The target is barstar (barnase inhibitor) from Flavobacterium croceum.

Target sequence: MNKDTIKQALLLNGAKCNTKQELFSYFASKLDFPDYFGNNWDAFEEIINDISYKNVVIFYNLEQCLPNDTENKTILFDILNQYNQDNKIVFYYLNSAF

Starting antibody Fv, with heavy (H:) and light (L:) chains each numbered sequentially: VH: QVQLQQSGAELVKPGASVKLSCKASGYIFTFYNIYWVKQRPGQGLEWIGEIFAWNGFANFNEKFKSKATLTVDKSSSTAYMQLSSLTSEDSAVYYCTRMTSEDYWGQGTLVTVSA VL: DIQMTQSPASLSVSVGETVTITCRASENIDNKLAWYQQKQGKSPQLLVYAASNLADGVPSRFSGSGSGTQYSLKINSLQSEDFGSYYCQHQSLFSVTFGGGTKLEIK

Every structure and effect described here is predicted, and none has been measured.

How does the H:tyrosine 32 to arginine mutant compare in affinity with its parent, the starting sequence? It is predicted to fall short. H:Tyr32, in CDR-H1, has no consistent contact with the target in the parent. The mutant cannot be placed reliably on the target, so the contacts do not explain the loss.

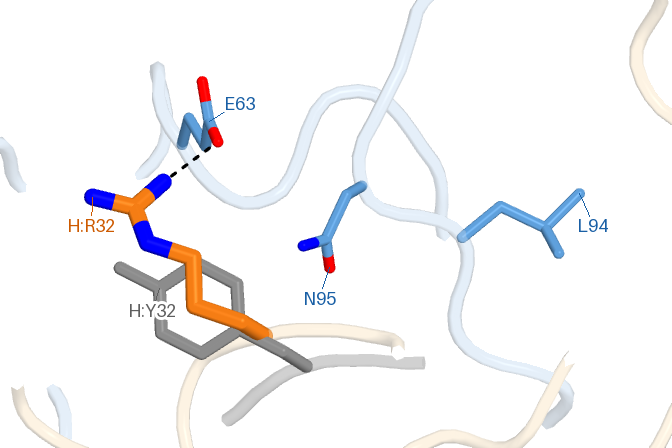
H:tyrosine 32 to arginine, with the old side chain in gray, the new one in orange, and target Glu63, Leu94 and Asn95 in blue. Here and below, any dashes link polar atoms that lie close in one sampled model; only those that persist from model to model count as bonds in the text.

Is H:phenylalanine 31 to tryptophan a gain, a loss or neutral for binding? A large predicted loss. H:Phe31 of CDR-H1 lies against target Thr70, Lys73, Thr74 and Phe77, a helical surface. With tryptophan, no dependable binding arrangement emerges, perhaps because the larger double ring does not fit there.

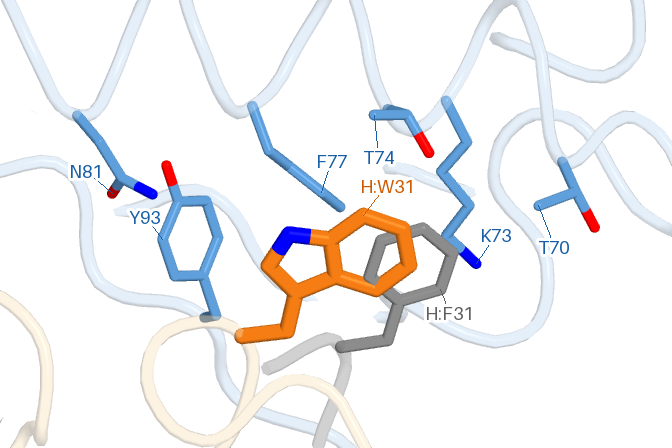
H:phenylalanine 31 to tryptophan, with target Thr70, Lys73, Thr74, Phe77, Asn81 and Tyr93.

After H:isoleucine 28 to leucine, does the antibody bind more or less avidly? Less avidly, the prediction suggests. H:Ile28, also in CDR-H1, rests on target Thr70, while the mutant's placement is uncertain. Leucine is the same size but branches farther from the backbone, so shape may matter at this contact.

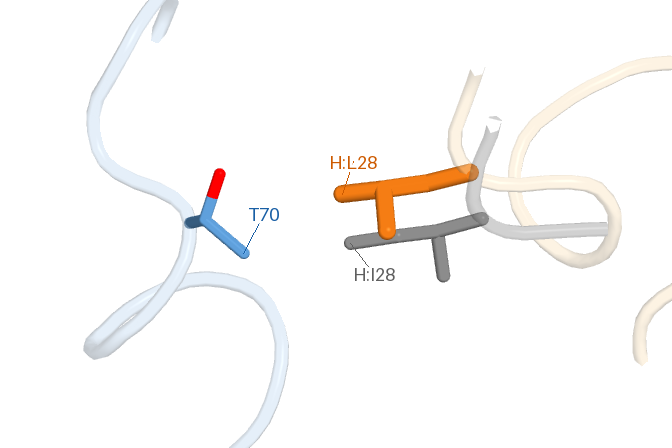
H:isoleucine 28 to leucine, beside target Thr70.

How does L:serine 92 to threonine look for binding? Unremarkable, with predicted binding about the same. Neither side chain at this CDR-L3 position keeps in contact with the target. Elsewhere, H:Trp54 loses its hydrogen bond to the backbone of target Phe77, at no evident cost. The starting sequence remains the parent.

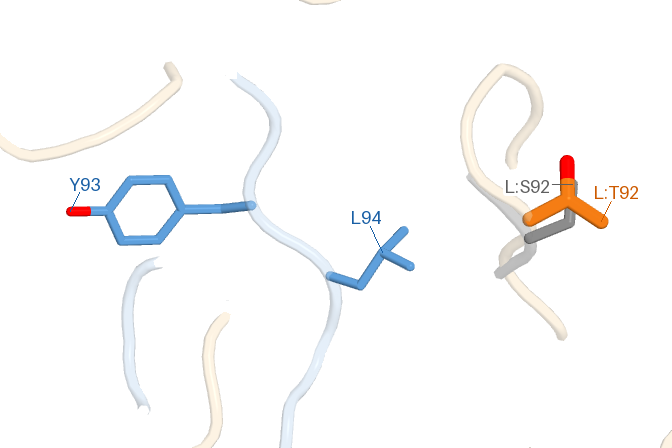
L:serine 92 to threonine, with target Tyr93 and Leu94.

Any binding penalty from H:asparagine 59 to phenylalanine? None; it is a predicted bonus. In CDR-H2, H:Asn59 only grazes target Met1 and Tyr92, whereas phenylalanine settles against that tyrosine. An aromatic ring probably offers this strand residue a better partner than a small amide does.

Other contacts change too. H:Tyr32 now meets target Asn95, the backbone of H:Asn33 hydrogen-bonds to the same residue, and H:Trp54 reaches target Thr74, although H:Phe57 leaves target Met1. This mutant becomes the parent sequence.

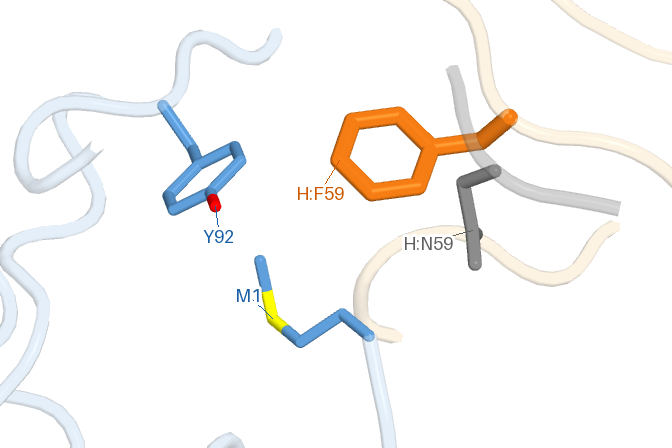
H:asparagine 59 to phenylalanine, with target Met1 and Tyr92.

How would you describe the impact of H:tryptophan 54 to glutamine on binding? Strongly negative, by prediction. The broad ring of H:Trp54 in CDR-H2 covers the helical target residues Thr74, Phe77, Asp78 and Asn81. The mutant has no well-defined position on the target, and a slim, polar glutamine presumably cannot replace so much packing surface.

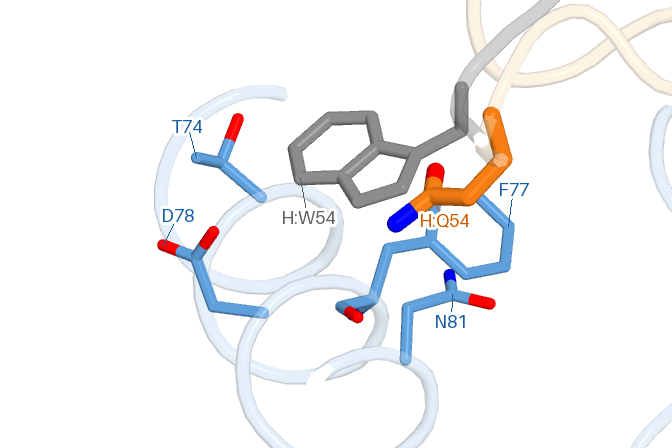
H:tryptophan 54 to glutamine, overlaid on the parent's pose, with target Thr74, Phe77, Asp78 and Asn81.

With H:Phe59 in place, how does the H:phenylalanine 31 to tryptophan mutant compare with the parent sequence? Its predicted affinity falls far short. H:Phe31 still sits on target Thr70, Lys73, Thr74 and Phe77 in the parent, and tryptophan again leaves the complex poorly defined. The improvement in CDR-H2 apparently does not offset the extra bulk here.

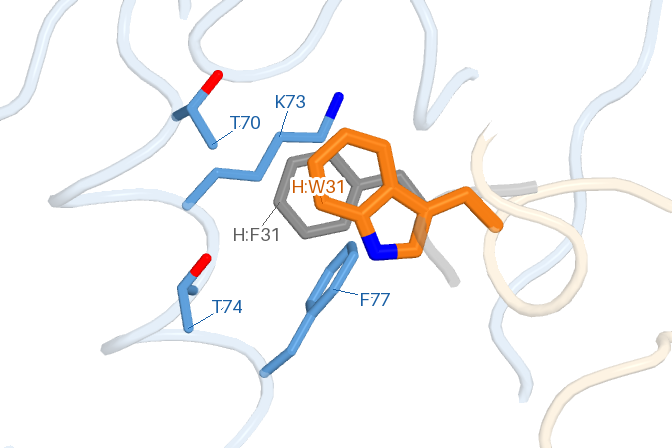
H:phenylalanine 31 to tryptophan, with target Thr70, Lys73, Thr74 and Phe77.

Would you call H:phenylalanine 31 to leucine a gain, a loss or neutral? A large loss in computed binding. Leucine keeps target Lys73 and Phe77 but no longer reaches Thr70 or Thr74, and the backbone hydrogen bond from H:Asn33 to target Asn95 disappears. Since both a larger and a smaller side chain fare badly, the site seems to suit the size and flat shape of phenylalanine.

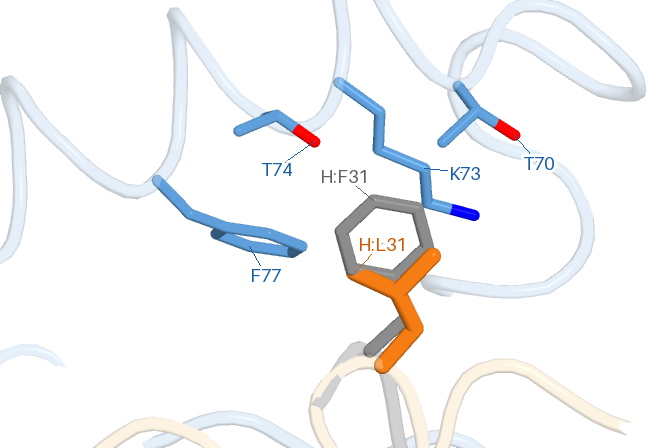
H:phenylalanine 31 to leucine, with target Thr70, Lys73, Thr74 and Phe77.

Does H:arginine 98 to serine make the antibody bind more or less avidly? Less avidly, as modelled. Neither residue at this CDR-H3 position engages the target steadily, so the effect is probably indirect, through the support of nearby loops.

Target Asn95 loses its packing with H:Tyr32 and its hydrogen bond to the H:Asn33 backbone, and target Glu63 loses its bond to the H:Ser101 backbone. New packing of H:Asn33, H:Glu50 and L:Tyr49 against target Tyr93, Tyr92 and Ala97, respectively, does not appear to compensate.

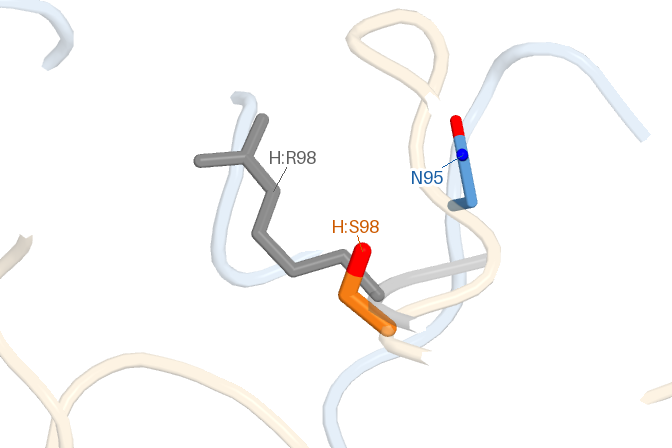
H:arginine 98 to serine, with target Asn95.

How does H:phenylalanine 52 to tyrosine look for binding? Poor; predicted binding deteriorates. H:Phe52 of CDR-H2 nestles among target Leu62, Phe77 and Tyr93, and tyrosine retains only Leu62 and Tyr93 of these. H:Phe31 also parts from target Thr70, and H:Trp54 from target Thr74. The added hydroxyl may sit awkwardly in this largely nonpolar site and nudge the loops away from the helix.

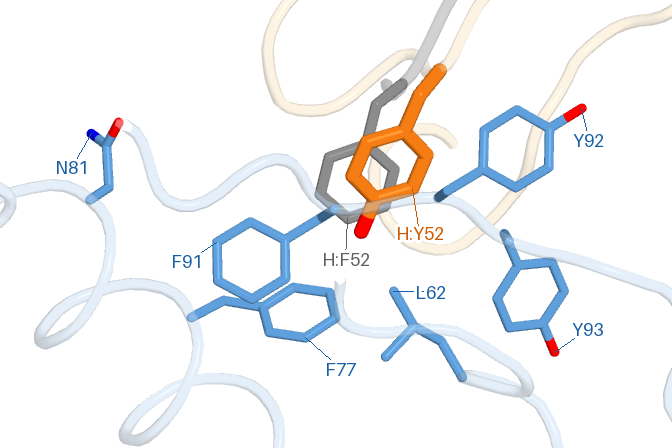
H:phenylalanine 52 to tyrosine, with target residues including Leu62, Phe77 and Tyr93.

Is there a binding penalty from L:leucine 93 to phenylalanine? None; the prediction is a large bonus. L:Leu93 of CDR-L3 touches a hydrophobic patch formed by target Ile6, Leu11, Ile58 and Leu94. Phenylalanine keeps all of these and adds target Tyr60, suggesting that the ring fills the patch more completely.

L:Gln91 also gains a hydrogen bond to target Ser96, while the H:Ser101 backbone loses its bond to target Glu63. The mutation joins H:Phe59 in the parent sequence.

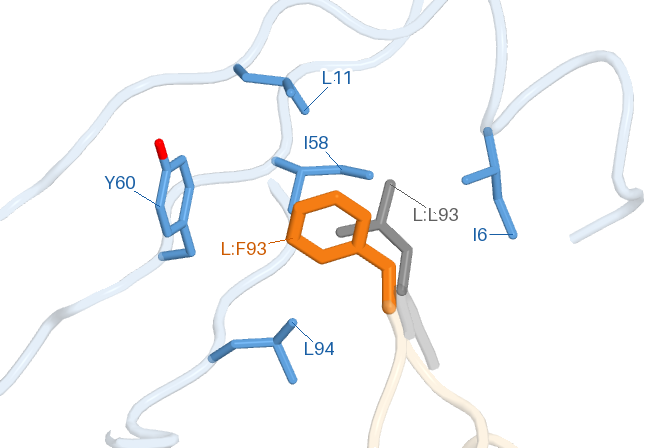
L:leucine 93 to phenylalanine, with target Ile6, Leu11, Ile58, Tyr60 and Leu94.

What is the impact of H:asparagine 33 to leucine on binding? It is expected to be strongly negative. The side chain of H:Asn33 in CDR-H1 hydrogen-bonds to the backbone of target Tyr93 and Asn95, and its own backbone bonds to target Asn95. Leucine merely leans on target Tyr93 and Leu94.

Also gone are the hydrogen bonds from the H:Phe31 backbone to target Asn95 and from L:Gln91 to target Ser96, along with the contact of H:Tyr32 with target Glu63. This stretch of target backbone seems to need a polar partner, which leucine cannot be despite its similar size.

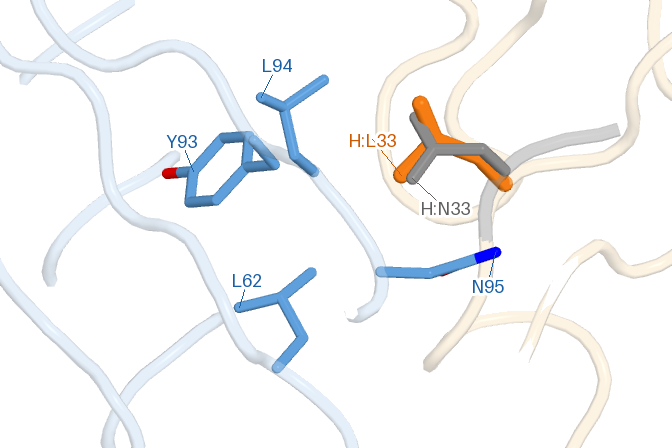
H:asparagine 33 to leucine, with target Leu62, Tyr93, Leu94 and Asn95.

How does the H:asparagine 55 to tyrosine mutant compare with the parent sequence? It falls far short in predicted affinity. H:Asn55 of CDR-H2 hydrogen-bonds to target Asn81; tyrosine only presses against it, and the antibody shifts on the target.

L:Phe94 picks up target Ile6, but target Asn95 loses its contact with H:Tyr32 and its hydrogen bonds to the backbones of H:Phe31 and H:Asn33. Making room for the ring may pull CDR-H1 out of position.

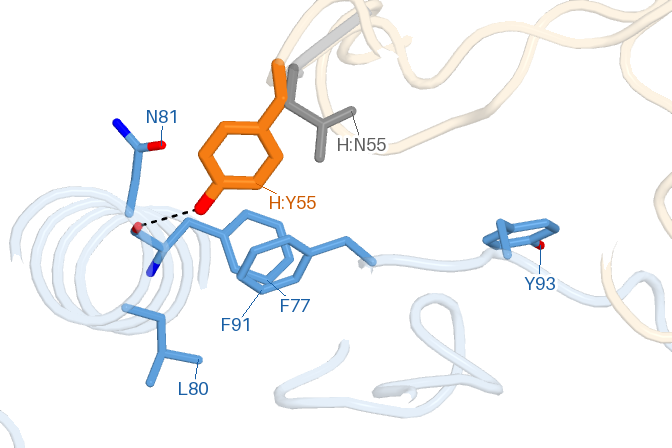
H:asparagine 55 to tyrosine, with target residues including Phe77, Leu80 and Asn81.

Does H:tyrosine 32 to isoleucine count as a gain, a loss or neutral for binding? A large predicted loss. In the current parent, H:Tyr32 lies against target Glu63 and Asn95, while isoleucine makes no lasting contact. The hydrogen bonds from the H:Phe31 backbone and the H:Asn33 side chain to target Asn95 are lost, as is that from L:Gln91 to target Ser96. Taken with the earlier arginine mutant, this suggests that the tyrosine ring helps organize its loop.

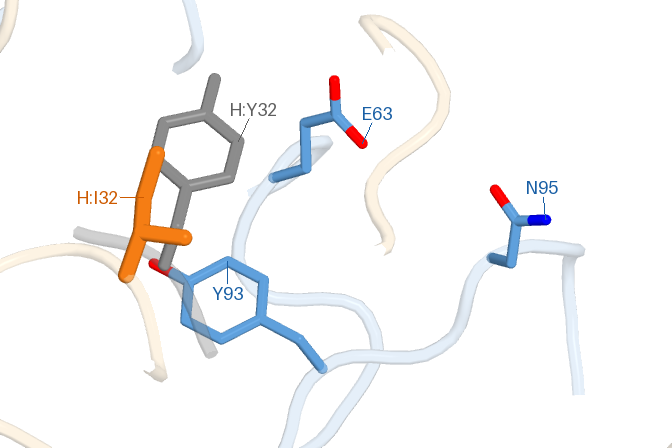
H:tyrosine 32 to isoleucine, with target Glu63, Tyr93 and Asn95.

After H:phenylalanine 57 to tyrosine, is the target bound more or less avidly? Apparently neither; computed binding looks unchanged. Either ring at this CDR-H2 position rests against target Tyr92. Unlike at H:Phe52, there seems to be room for a hydroxyl, but it adds no contact, and the parent sequence is kept.

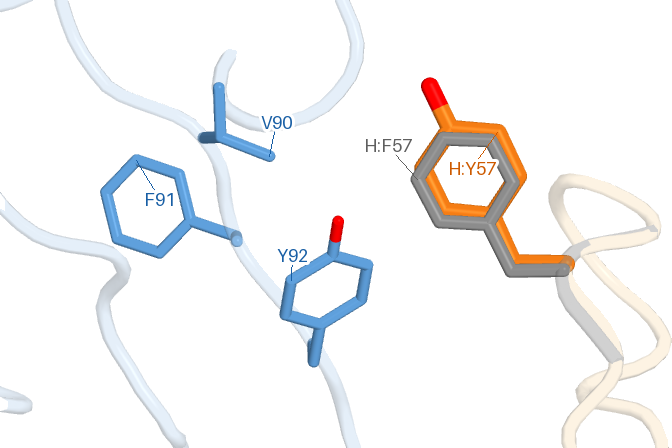
H:phenylalanine 57 to tyrosine, with target Val90, Phe91 and Tyr92.

How does L:tyrosine 49 to histidine look for binding? Unremarkable, with little change predicted. This framework tyrosine touches target Ala97 in the starting design but has no persistent contact in the current parent. Histidine has none either, which probably explains the tolerance. The mutation is not carried forward.

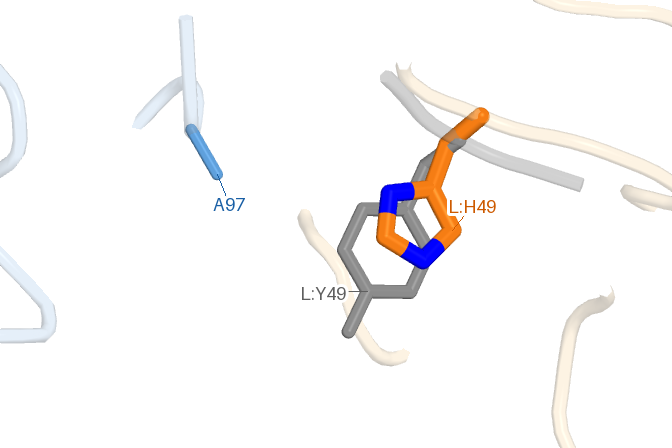
L:tyrosine 49 to histidine, with target Ala97.

Any binding penalty from H:methionine 99 to leucine? Yes, a predicted penalty. Both side chains at this CDR-H3 position only brush target Ser96, so the local contacts do not explain it. The hydrogen bond from H:Asn55 to target Asn81 is lost, which may point to an indirect effect.

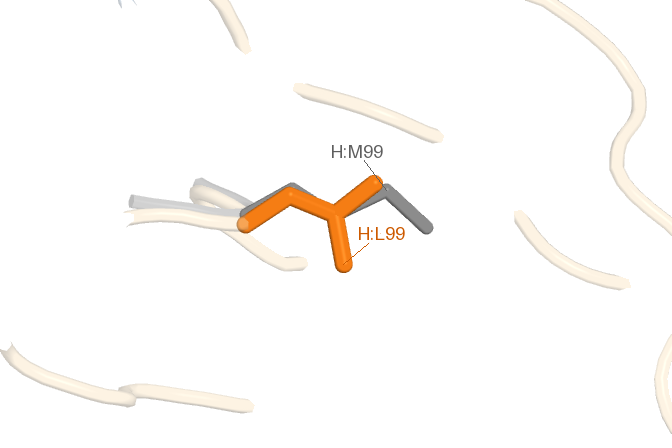
H:methionine 99 to leucine, with no target residue near enough to draw.

The best design overall combines H:asparagine 59 to phenylalanine with L:leucine 93 to phenylalanine. It is predicted to bind far better than the starting antibody, and its interface is modelled with confidence.

Final sequence: VH: QVQLQQSGAELVKPGASVKLSCKASGYIFTFYNIYWVKQRPGQGLEWIGEIFAWNGFAFFNEKFKSKATLTVDKSSSTAYMQLSSLTSEDSAVYYCTRMTSEDYWGQGTLVTVSA VL: DIQMTQSPASLSVSVGETVTITCRASENIDNKLAWYQQKQGKSPQLLVYAASNLADGVPSRFSGSGSGTQYSLKINSLQSEDFGSYYCQHQSFFSVTFGGGTKLEIK

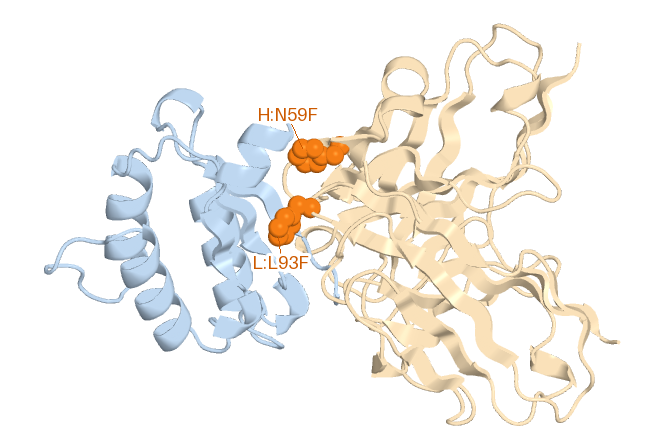
The whole final complex, with the target in pale blue, the antibody in pale orange, and the changed side chains H:Phe59 and L:Phe93 as orange spheres.

Against this target, the predictions favor well-fitted aromatic rings alongside specific hydrogen bonds. On and around the target's strands, they favor L:Phe93 against Ile6, Leu11, Ile58, Tyr60 and Leu94, and H:Phe59 against Met1 and Tyr92. L:Phe94 and H:Phe57 also meet target Tyr92, and the latter can equally be tyrosine. Around target Phe77 on the helical surface, the preferred residues are H:Phe31, H:Phe52 and H:Trp54, with H:Ile28 at target Thr70.

At the polar sites, the predictions favor small amides: H:Asn33 for the backbone of target Tyr93 and Asn95, and H:Asn55 for target Asn81. They also favor keeping H:Tyr32 against target Glu63 and Asn95. They argue against replacing those amides with hydrophobic or bulky groups, resizing H:Phe31, adding a hydroxyl to H:Phe52, or giving up the rings of H:Tyr32 and H:Trp54. H:Arg98 and H:Met99 look worth keeping too, since even residues with little or no target contact can carry a predicted cost when changed.